A nanobody against a Streptomyces HNH nuclease domain-containing protein

The nanobody covers a surface of this Streptomyces protein that is made mostly of loops. One loop offers small residues and exposed backbone, another is rich in arginine, and nearby helices and strands add hydrophobic side chains. Every structure and effect described here comes from computer prediction rather than measurement.

Target sequence: MARKVKELEGDQCQICGTALRYLNRPYSEAAHIRGLGRPHHGPDELQNLLCLCANCHVLFDGLEIYVAPDGLVRGTRGSREPRPLRRDPRHPMDEAHLGYHRNLCNLNARKPAAD

Starting nanobody: EVQLQESGGGLVQAGGSLRLSCAASGRTSSINSVGWFRQAPGKEREFVAEIDLRRGSTYYADSVKGRFTISRDNAKNTVYLQMNSLKPEDTAVYYCAAKLIGPIDYDYWGQGTQVTVSS

Backbone model:
Amino acid sequence: MARKVKELEGDQCQICGTALRYLNRPYSEAAHIRGLGRPHHGPDELQNLLCLCANCHVLFDGLEIYVAPDGLVRGTRGSREPRPLRRDPRHPMDEAHLGYHRNLCNLNARKPAAD
Amino acid sequence: EVQLQESGGGLVQAGGSLRLSCAASGRTSSINSVGWFRQAPGKEREFVAEIDLRRGSTYYADSVKGRFTISRDNAKNTVYLQMNSLKPEDTAVYYCAAKLIGPIDYDYWGQGTQVTVSS
Repeated sequence: MARKVKELEGDQCQICGTALRYLNRPYSEAAHIRGLGRPHHGPDELQNLLCLCANCHVLFDGLEIYVAPDGLVRGTRGSREPRPLRRDPRHPMDEAHLGYHRNLCNLNARKPAAD
Repeated sequence: EVQLQESGGGLVQAGGSLRLSCAASGRTSSINSVGWFRQAPGKEREFVAEIDLRRGSTYYADSVKGRFTISRDNAKNTVYLQMNSLKPEDTAVYYCAAKLIGPIDYDYWGQGTQVTVSS
């Protein structure tokens, strides 16, 4: 599934649009929306994957950005300008997984910033 | 460095049309995408539309889908926002913004152009 999502999205980050090259080849990362295994039990399926650059992958897994129900990517603490989620029409995505991740971001936003 | 300049704003009656322009100058080859945002008094700035300059893909906020069209003229380094069927709710200062390759956030912003839609 990781290879398929990167092929569908053409190795272009679905959040910021960056198309990196590494060793003269396209480079991107397959990010699980709802984490695999315990405690999240996310499925290993295309509907649970994003194609991201390393920077956006770190932020997404770190619960700093999320996909809102209106299809915009927003900062968890409100500090970022919203931007569209880029999505190939052939890339199936499941709102249940996006909502799961968004809820984790909402819970994270209730905590004080790490200092 | 990149400089962005909006133009084409003004006063228009509800149901009317305007076309905004975002002219880019400087190191324009580094621009990955251009977006339009708007801000009404006392409200947060909101996303309107974006065009990916590499692939030509376009994205719209739900509130403007079907009424607004974003496009580009690469020869002029200019991005346009065609605004049709304008409503009083579209009244705002409109900004264009450029995202460079690499960063997640928008790096350069124009100064804004006022759009006022009278009922």

Residues are numbered sequentially along each chain, without an antibody numbering scheme. Each design makes one replacement in the parent sequence, meaning the best design so far.

1. The binder's Lys99, in CDR3, hydrogen-bonds to the backbone of target Cys16 and lies against Cys16 and Arg83. What does K99N do to recognition of the target? Result: predicted recognition looks essentially the same, and the parent stays. Asn99 gives up Cys16 but hydrogen-bonds to Arg83, so one polar contact may make up for another.

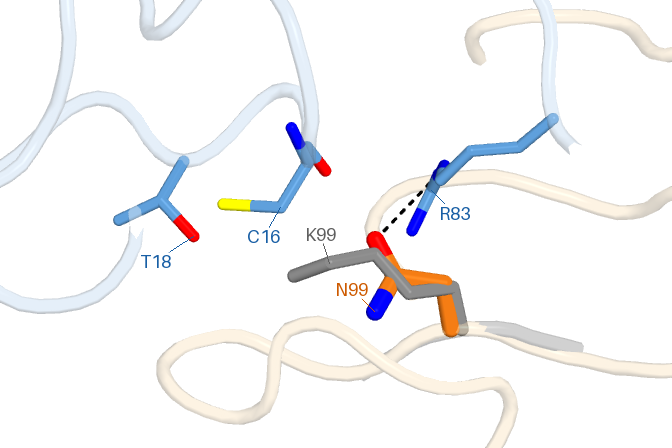
K99N is shown with target Cys16, Thr18 and Arg83; in the close-ups the old side chain is gray, the new one orange and the target's residues blue. In every panel, a dashed line is a polar contact in that particular model; the description keeps to bonds found in a majority of the models.

2. Ser33, in the binder's CDR1, only grazes target Arg83 and Arg86. Is S33Y predicted to strengthen or weaken binding? Result: it is predicted to weaken it greatly, and is set aside. The variant has no reliable placement on the target. A bulky ring probably cannot fit where the small serine sits.

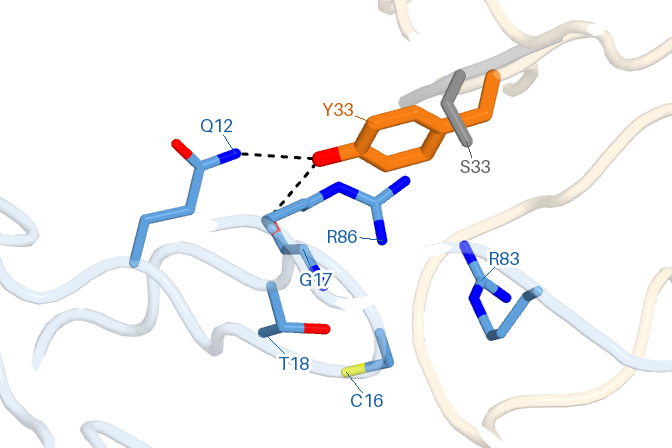
S33Y is shown with target residues including Cys16, Arg83 and Arg86.

3. The binder's Ile101, in CDR3, just brushes target Thr18. Does I101D affect binding? Result: it seems to, as predicted binding improves greatly, and this design becomes the parent sequence. Asp101 settles against Thr18. Binder Arg55 now rests on target Glu9 and releases the Gly10 backbone, while binder Glu50 loses its salt bridge to Arg83. A carboxylate may suit the polar edge of the Thr18 loop better than a hydrocarbon does.

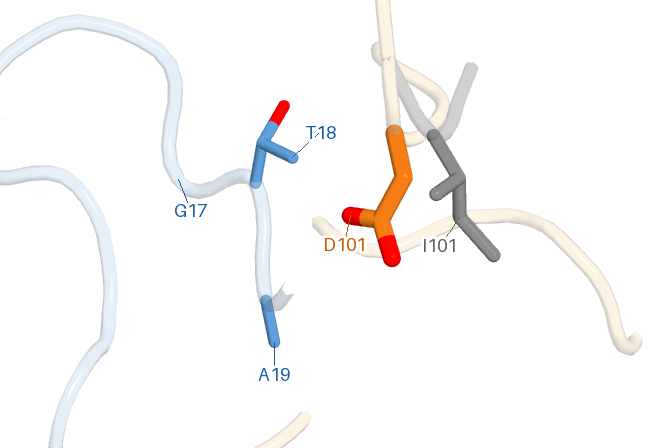
I101D is shown with target Gly17, Thr18 and Ala19.

4. The binder's Asp101 now lies against target Thr18. Does D101V weaken or strengthen the association? Result: the prediction is a large weakening, so aspartate stays. Val101 makes no lasting contact, and binder Arg54 loses a hydrogen bond to the target's Gly17 backbone. The Glu50 bridge to Arg83 returns without rescuing the design. Valine lacks a polar group, which may loosen the fit along this loop.

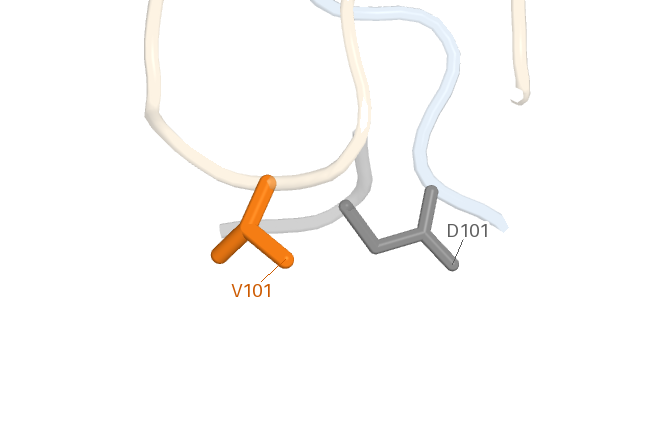
D101V is shown with the old binder laid onto the new pose and no target residue close enough to draw.

5. Tyr59, in the binder's CDR2, rests on target Pro84 and Arg86. True or false: relative to the parent sequence, Y59I would favor binding? Result: false; it is predicted to disfavor binding strongly, and is dropped. Ile59 touches the same residues, so the contacts alone do not explain the loss. A flat aromatic ring may cover proline and arginine better than a branched chain can.

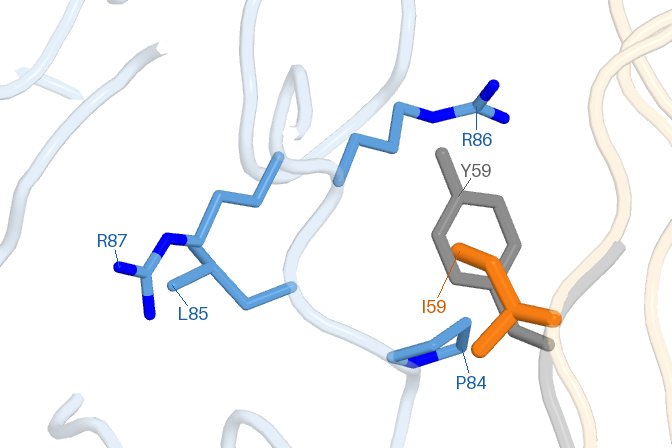
Y59I is shown with target Pro84, Leu85, Arg86 and Arg87.

6. In the parent sequence, the binder's Ser33 hydrogen-bonds to target Arg86. Is the S33D variant a tighter or a looser binder? Result: far looser, by prediction, so serine stays. No dependable bound arrangement emerges. Aspartate might seem a natural partner for arginine, but binder Glu50 and Asp52 already engage Arg86. As with tyrosine, the site may be too cramped, and another acid could add repulsion.

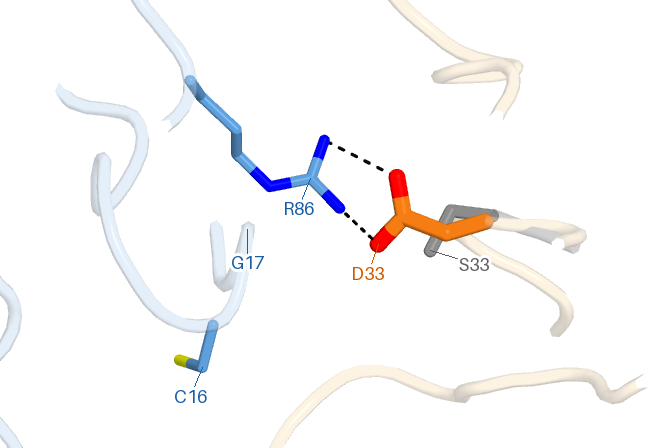
S33D is shown with target Cys16, Gly17 and Arg86.

7. Gly102, in the binder's CDR3, hydrogen-bonds through its backbone to target Thr18. How does G102H affect recognition? Result: predicted recognition suffers, and glycine is kept. His102 preserves the backbone bond and gains nothing new, while binder Arg55 loses its close fit against Glu9. Glycine may allow a loop shape that a side chain strains.

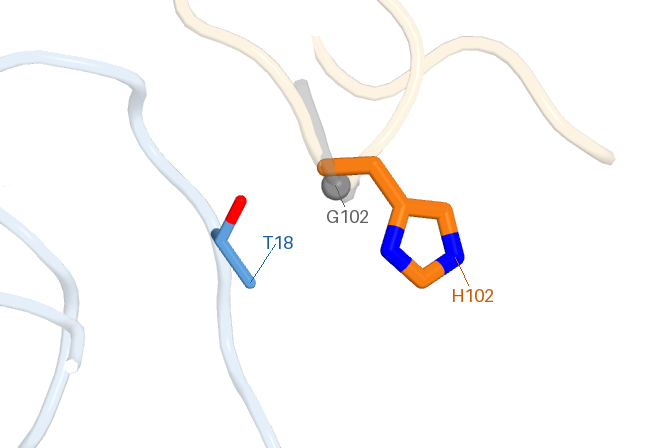
G102H is shown with target Thr18.

8. The binder's Arg55, in CDR2, lies along target Glu9 and hydrogen-bonds to its backbone. Should we expect R55P to strengthen or weaken binding? Result: it is predicted to weaken it sharply, and is discarded. The binder's position on the target becomes uncertain. Proline has neither arginine's reach nor its hydrogen-bond donors, and its rigid ring may also distort CDR2.

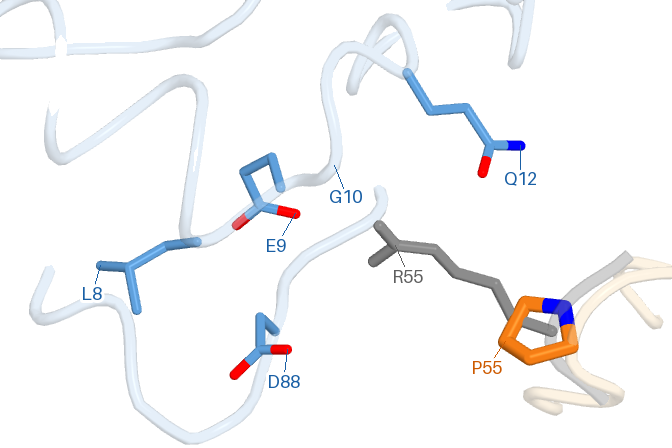
R55P is laid onto the earlier design's pose, with target residues including Glu9, Gly10, Gln12 and Asp88.

9. Asp107, in the binder's CDR3, has no consistent contact with the target. Does D107Q make a difference to binding? Result: it seems to, as predicted binding improves, and the new parent sequence carries both I101D and D107Q. Gln107 also stays clear of the target, so contacts do not explain the gain. An indirect effect on the shape of CDR3 is possible.

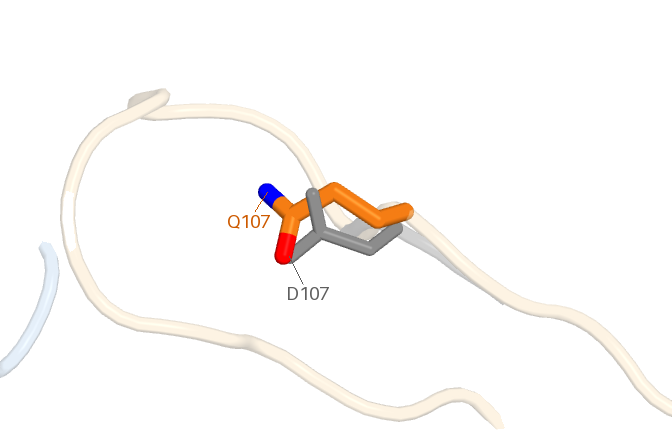
D107Q is shown with no target residue close enough to draw.

10. The binder's Glu50, in CDR2, sits against target Pro84 and forms a salt bridge with Arg86. Does E50K weaken or strengthen the association? Result: it weakens the modelled association greatly, and is rejected. No trustworthy complex is found. Lysine removes the acid that pairs with Arg86 and would bring a positive charge to an already positive loop.

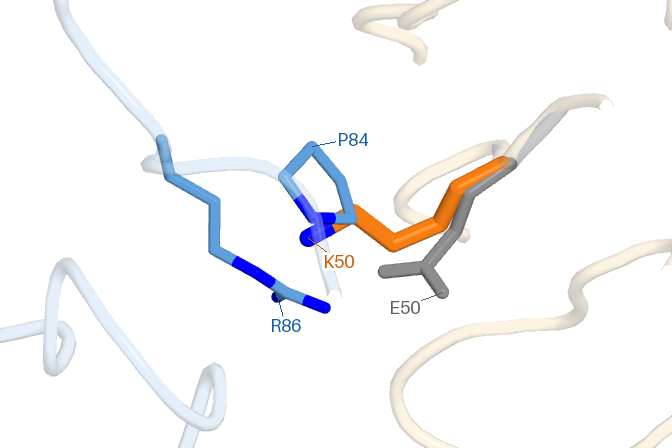
E50K is laid onto the earlier design's pose, with target Pro84 and Arg86.

11. Arg54, in the binder's CDR2, hydrogen-bonds to the backbone of target Gly17. True or false: R54V would favor binding? Result: false; it is expected to disfavor binding, so arginine remains. Val54 only skims target Gln12, although binder Ile104 gains contact with Cys16. The likely cost is the lost backbone bond, which valine's short, nonpolar side chain cannot make.

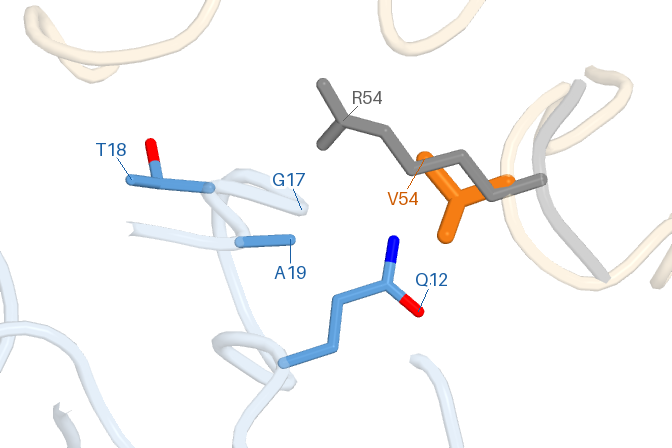
R54V is shown with target Gln12, Gly17, Thr18 and Ala19.

12. In the current parent, the binder's Asp101 rests on target Thr18 and also hydrogen-bonds to the Ala19 backbone. Is D101T a tighter or a looser binder? Result: much looser in the prediction, and the parent stands. Thr101 hardly reaches Thr18 and lacks the Ala19 bond. Binder Asn32 leaves target Gly17, and binder Arg55 trades salt bridges with Glu9 and Asp88 for contacts with Gly10 and Gln12. Position 101 seems to influence how the neighboring loops sit.

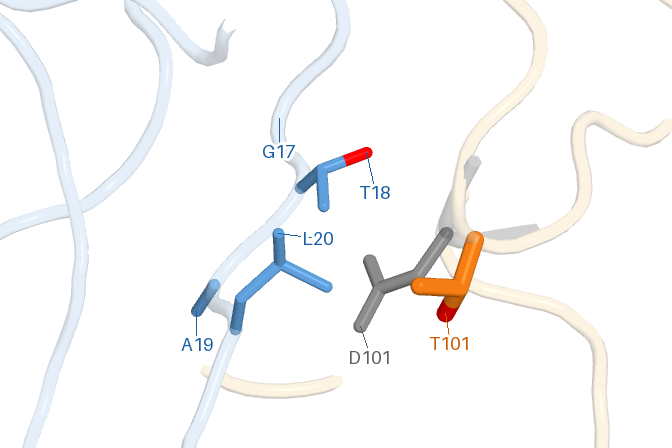
D101T is shown with target Gly17, Thr18, Ala19 and Leu20.

13. Consider again the binder's Tyr59, lying across target Pro84 and Arg86. What is the effect of Y59L on recognition? Result: predicted recognition suffers badly, and tyrosine stays. Leu59 keeps Pro84 but loses Arg86, and binder Asn32 comes away from Cys16 and Gly17. Taken with isoleucine, this suggests that hydrophobicity cannot substitute for tyrosine's broad ring.

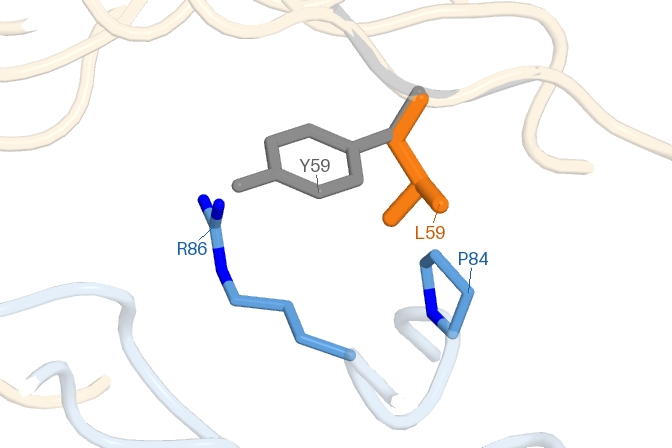
Y59L is shown with the old binder laid onto the new pose, beside target Pro84 and Arg86.

14. E50G removes the binder side chain that touches target Pro84 and pairs with Arg86. Is it predicted to strengthen or weaken binding? Result: it is predicted to weaken it severely, and is not kept. The variant cannot be placed with confidence. Glycine adds neither charge nor bulk, so simply losing glutamate appears to be enough to do the damage.

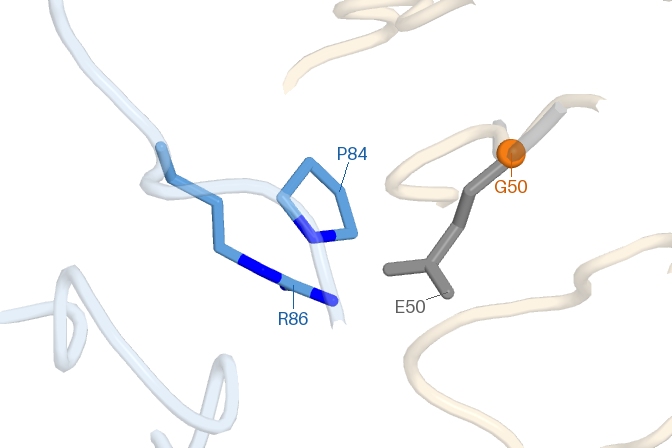
E50G is laid onto the earlier design's pose, with target Pro84 and Arg86.

15. E50Y puts an aromatic ring where the binder's glutamate meets target Pro84 and Arg86. Does this affect binding? Result: it seems to, as predicted binding weakens greatly, and Glu50 stays. Again no convincing bound pose appears. Tyrosine can stack with arginine but cannot form a salt bridge, and that missing acid is what it shares with lysine and glycine.

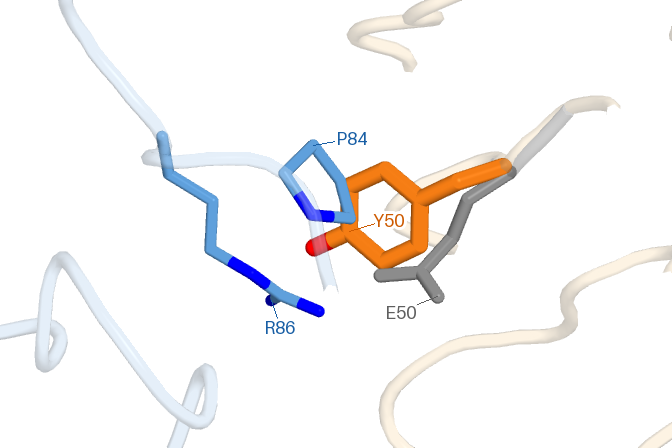
E50Y is laid onto the earlier design's pose, with target Pro84 and Arg86.

16. D101S puts a small hydroxyl side chain where the binder's aspartate meets target Thr18 and the Ala19 backbone. Does it weaken or strengthen the association? Result: the computed association is far weaker, so aspartate is retained. Ser101 only brushes Thr18, binder Asn32 and Arg54 both let go of Gly17, and Arg55 loses its Glu9 salt bridge. As with threonine, a hydroxyl seems a poor substitute for the carboxylate.

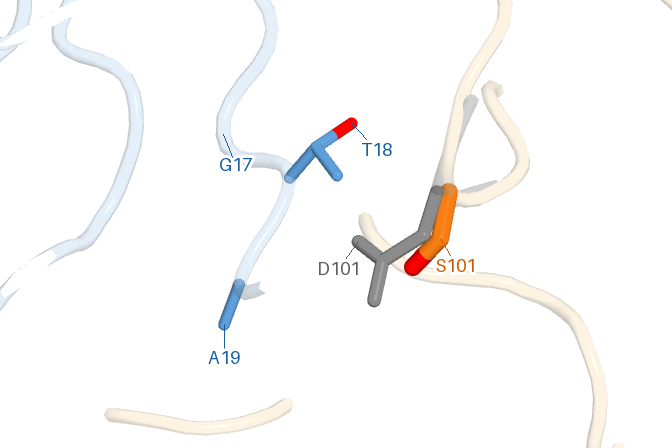
D101S is shown with target Gly17, Thr18 and Ala19.

17. The binder's Lys99 now simply leans on target Cys16. True or false: K99T would favor binding? Result: false; predicted binding is about unchanged, and the parent stays. Thr99 touches and hydrogen-bonds to Arg83. That arginine gains a salt bridge with binder Glu50 and loses one with Asp105, while Asp101 loses its Ala19 bond. As with asparagine, gains and losses may cancel.

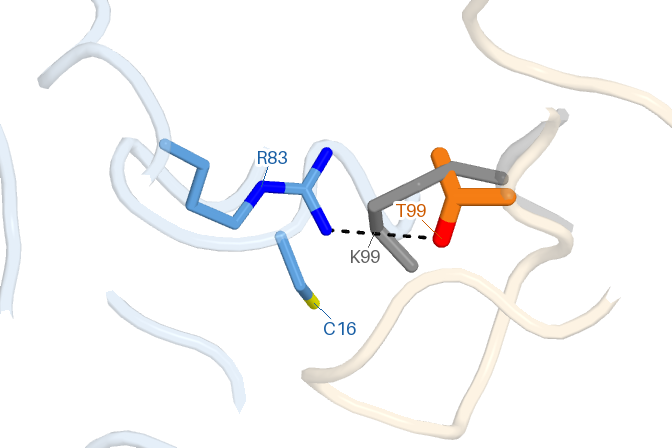
K99T is shown with target Cys16 and Arg83.

18. D101I restores the binder's original residue in place of the aspartate that engages target Thr18 and Ala19, this time alongside Gln107. Is the variant tighter or looser than the parent sequence? Result: it is predicted to be looser, and is not adopted. Ile101 makes only glancing contact with Thr18. Binder Asn32 and Arg54 release Gly17, and Arg55 exchanges its Glu9 salt bridge for contact with Gln12. The carboxylate again seems to help seat the binder along this loop.

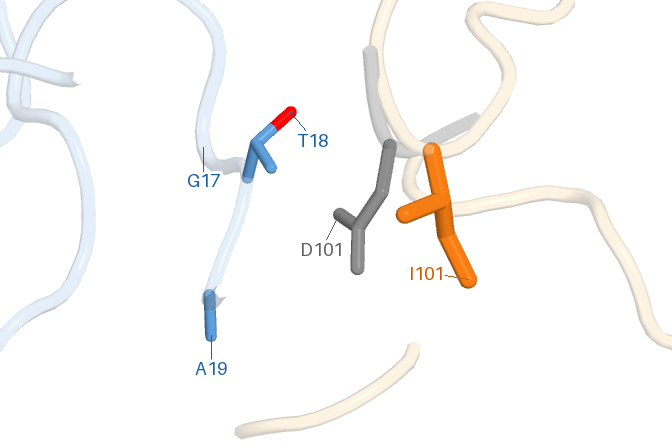
D101I is shown with target Gly17, Thr18 and Ala19.

19. Leu100, in the binder's CDR3, touches target Thr18 only lightly. What does L100Q do to recognition? Result: predicted recognition looks essentially the same, so leucine stays. Gln100 holds no regular contact, while binder Ile104 gains Cys16 and binder Lys99 comes near the similarly charged Arg86. This side chain probably contributes little to the interface.

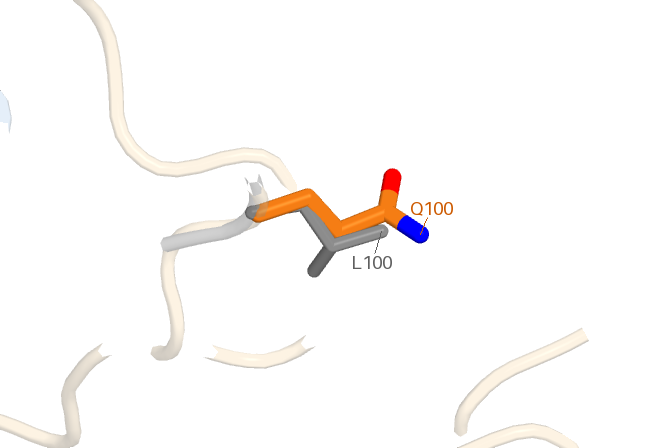
L100Q is shown with no target residue close enough to draw.

The best design overall is design 9, carrying I101D and D107Q. It is predicted to bind far better than the starting nanobody, and its modelled interface is a confident one.

Final nanobody: EVQLQESGGGLVQAGGSLRLSCAASGRTSSINSVGWFRQAPGKEREFVAEIDLRRGSTYYADSVKGRFTISRDNAKNTVYLQMNSLKPEDTAVYYCAAKLDGPIDYQYWGQGTQVTVSS

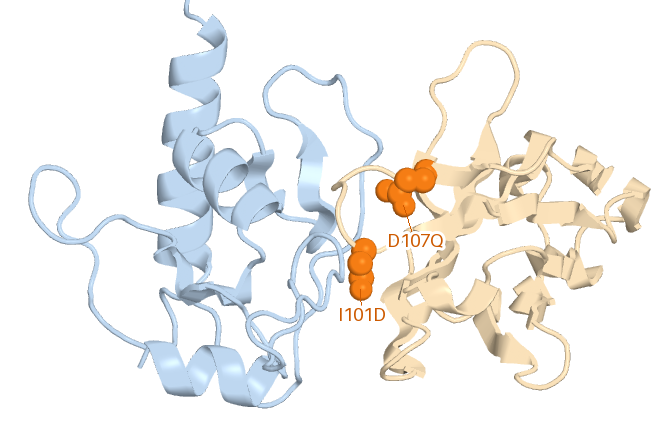
The whole final complex is shown with the target pale blue, the binder pale orange and the side chains that differ from the start as orange spheres.

What does this target want from a binder? At its arginine-rich loop, the predictions favor glutamate at binder position 50 to pair with Arg86, tyrosine at 59 to cover Pro84 and Arg86, and a small serine at 33. Along the target's Gly17 to Ala19 stretch, they favor aspartate at 101, glycine at 102 and arginine at 54, each making a hydrogen bond that involves backbone. They also favor arginine at 55, which reaches target Glu9 and Asp88, and glutamine over aspartate at 107, for reasons the contacts leave open.

Other modelled contacts go untested. Binder Ile104 fills the hydrophobic patch of target Ile15, Cys56, Leu59 and Ile65, Asp52 pairs with Arg86, and Asp105 pairs with Arg80 and Arg83. The framework residues Phe37, Arg45 and Trp109 gather around target Glu81.

Binder positions 99 and 100 tolerate the neutral polar replacements tried. The predictions argue against removing the acid at 50 or 101, adding bulk or charge at 33, swapping the ring at 59 for an aliphatic chain, enlarging Gly102, or giving up the long arginines at 54 and 55.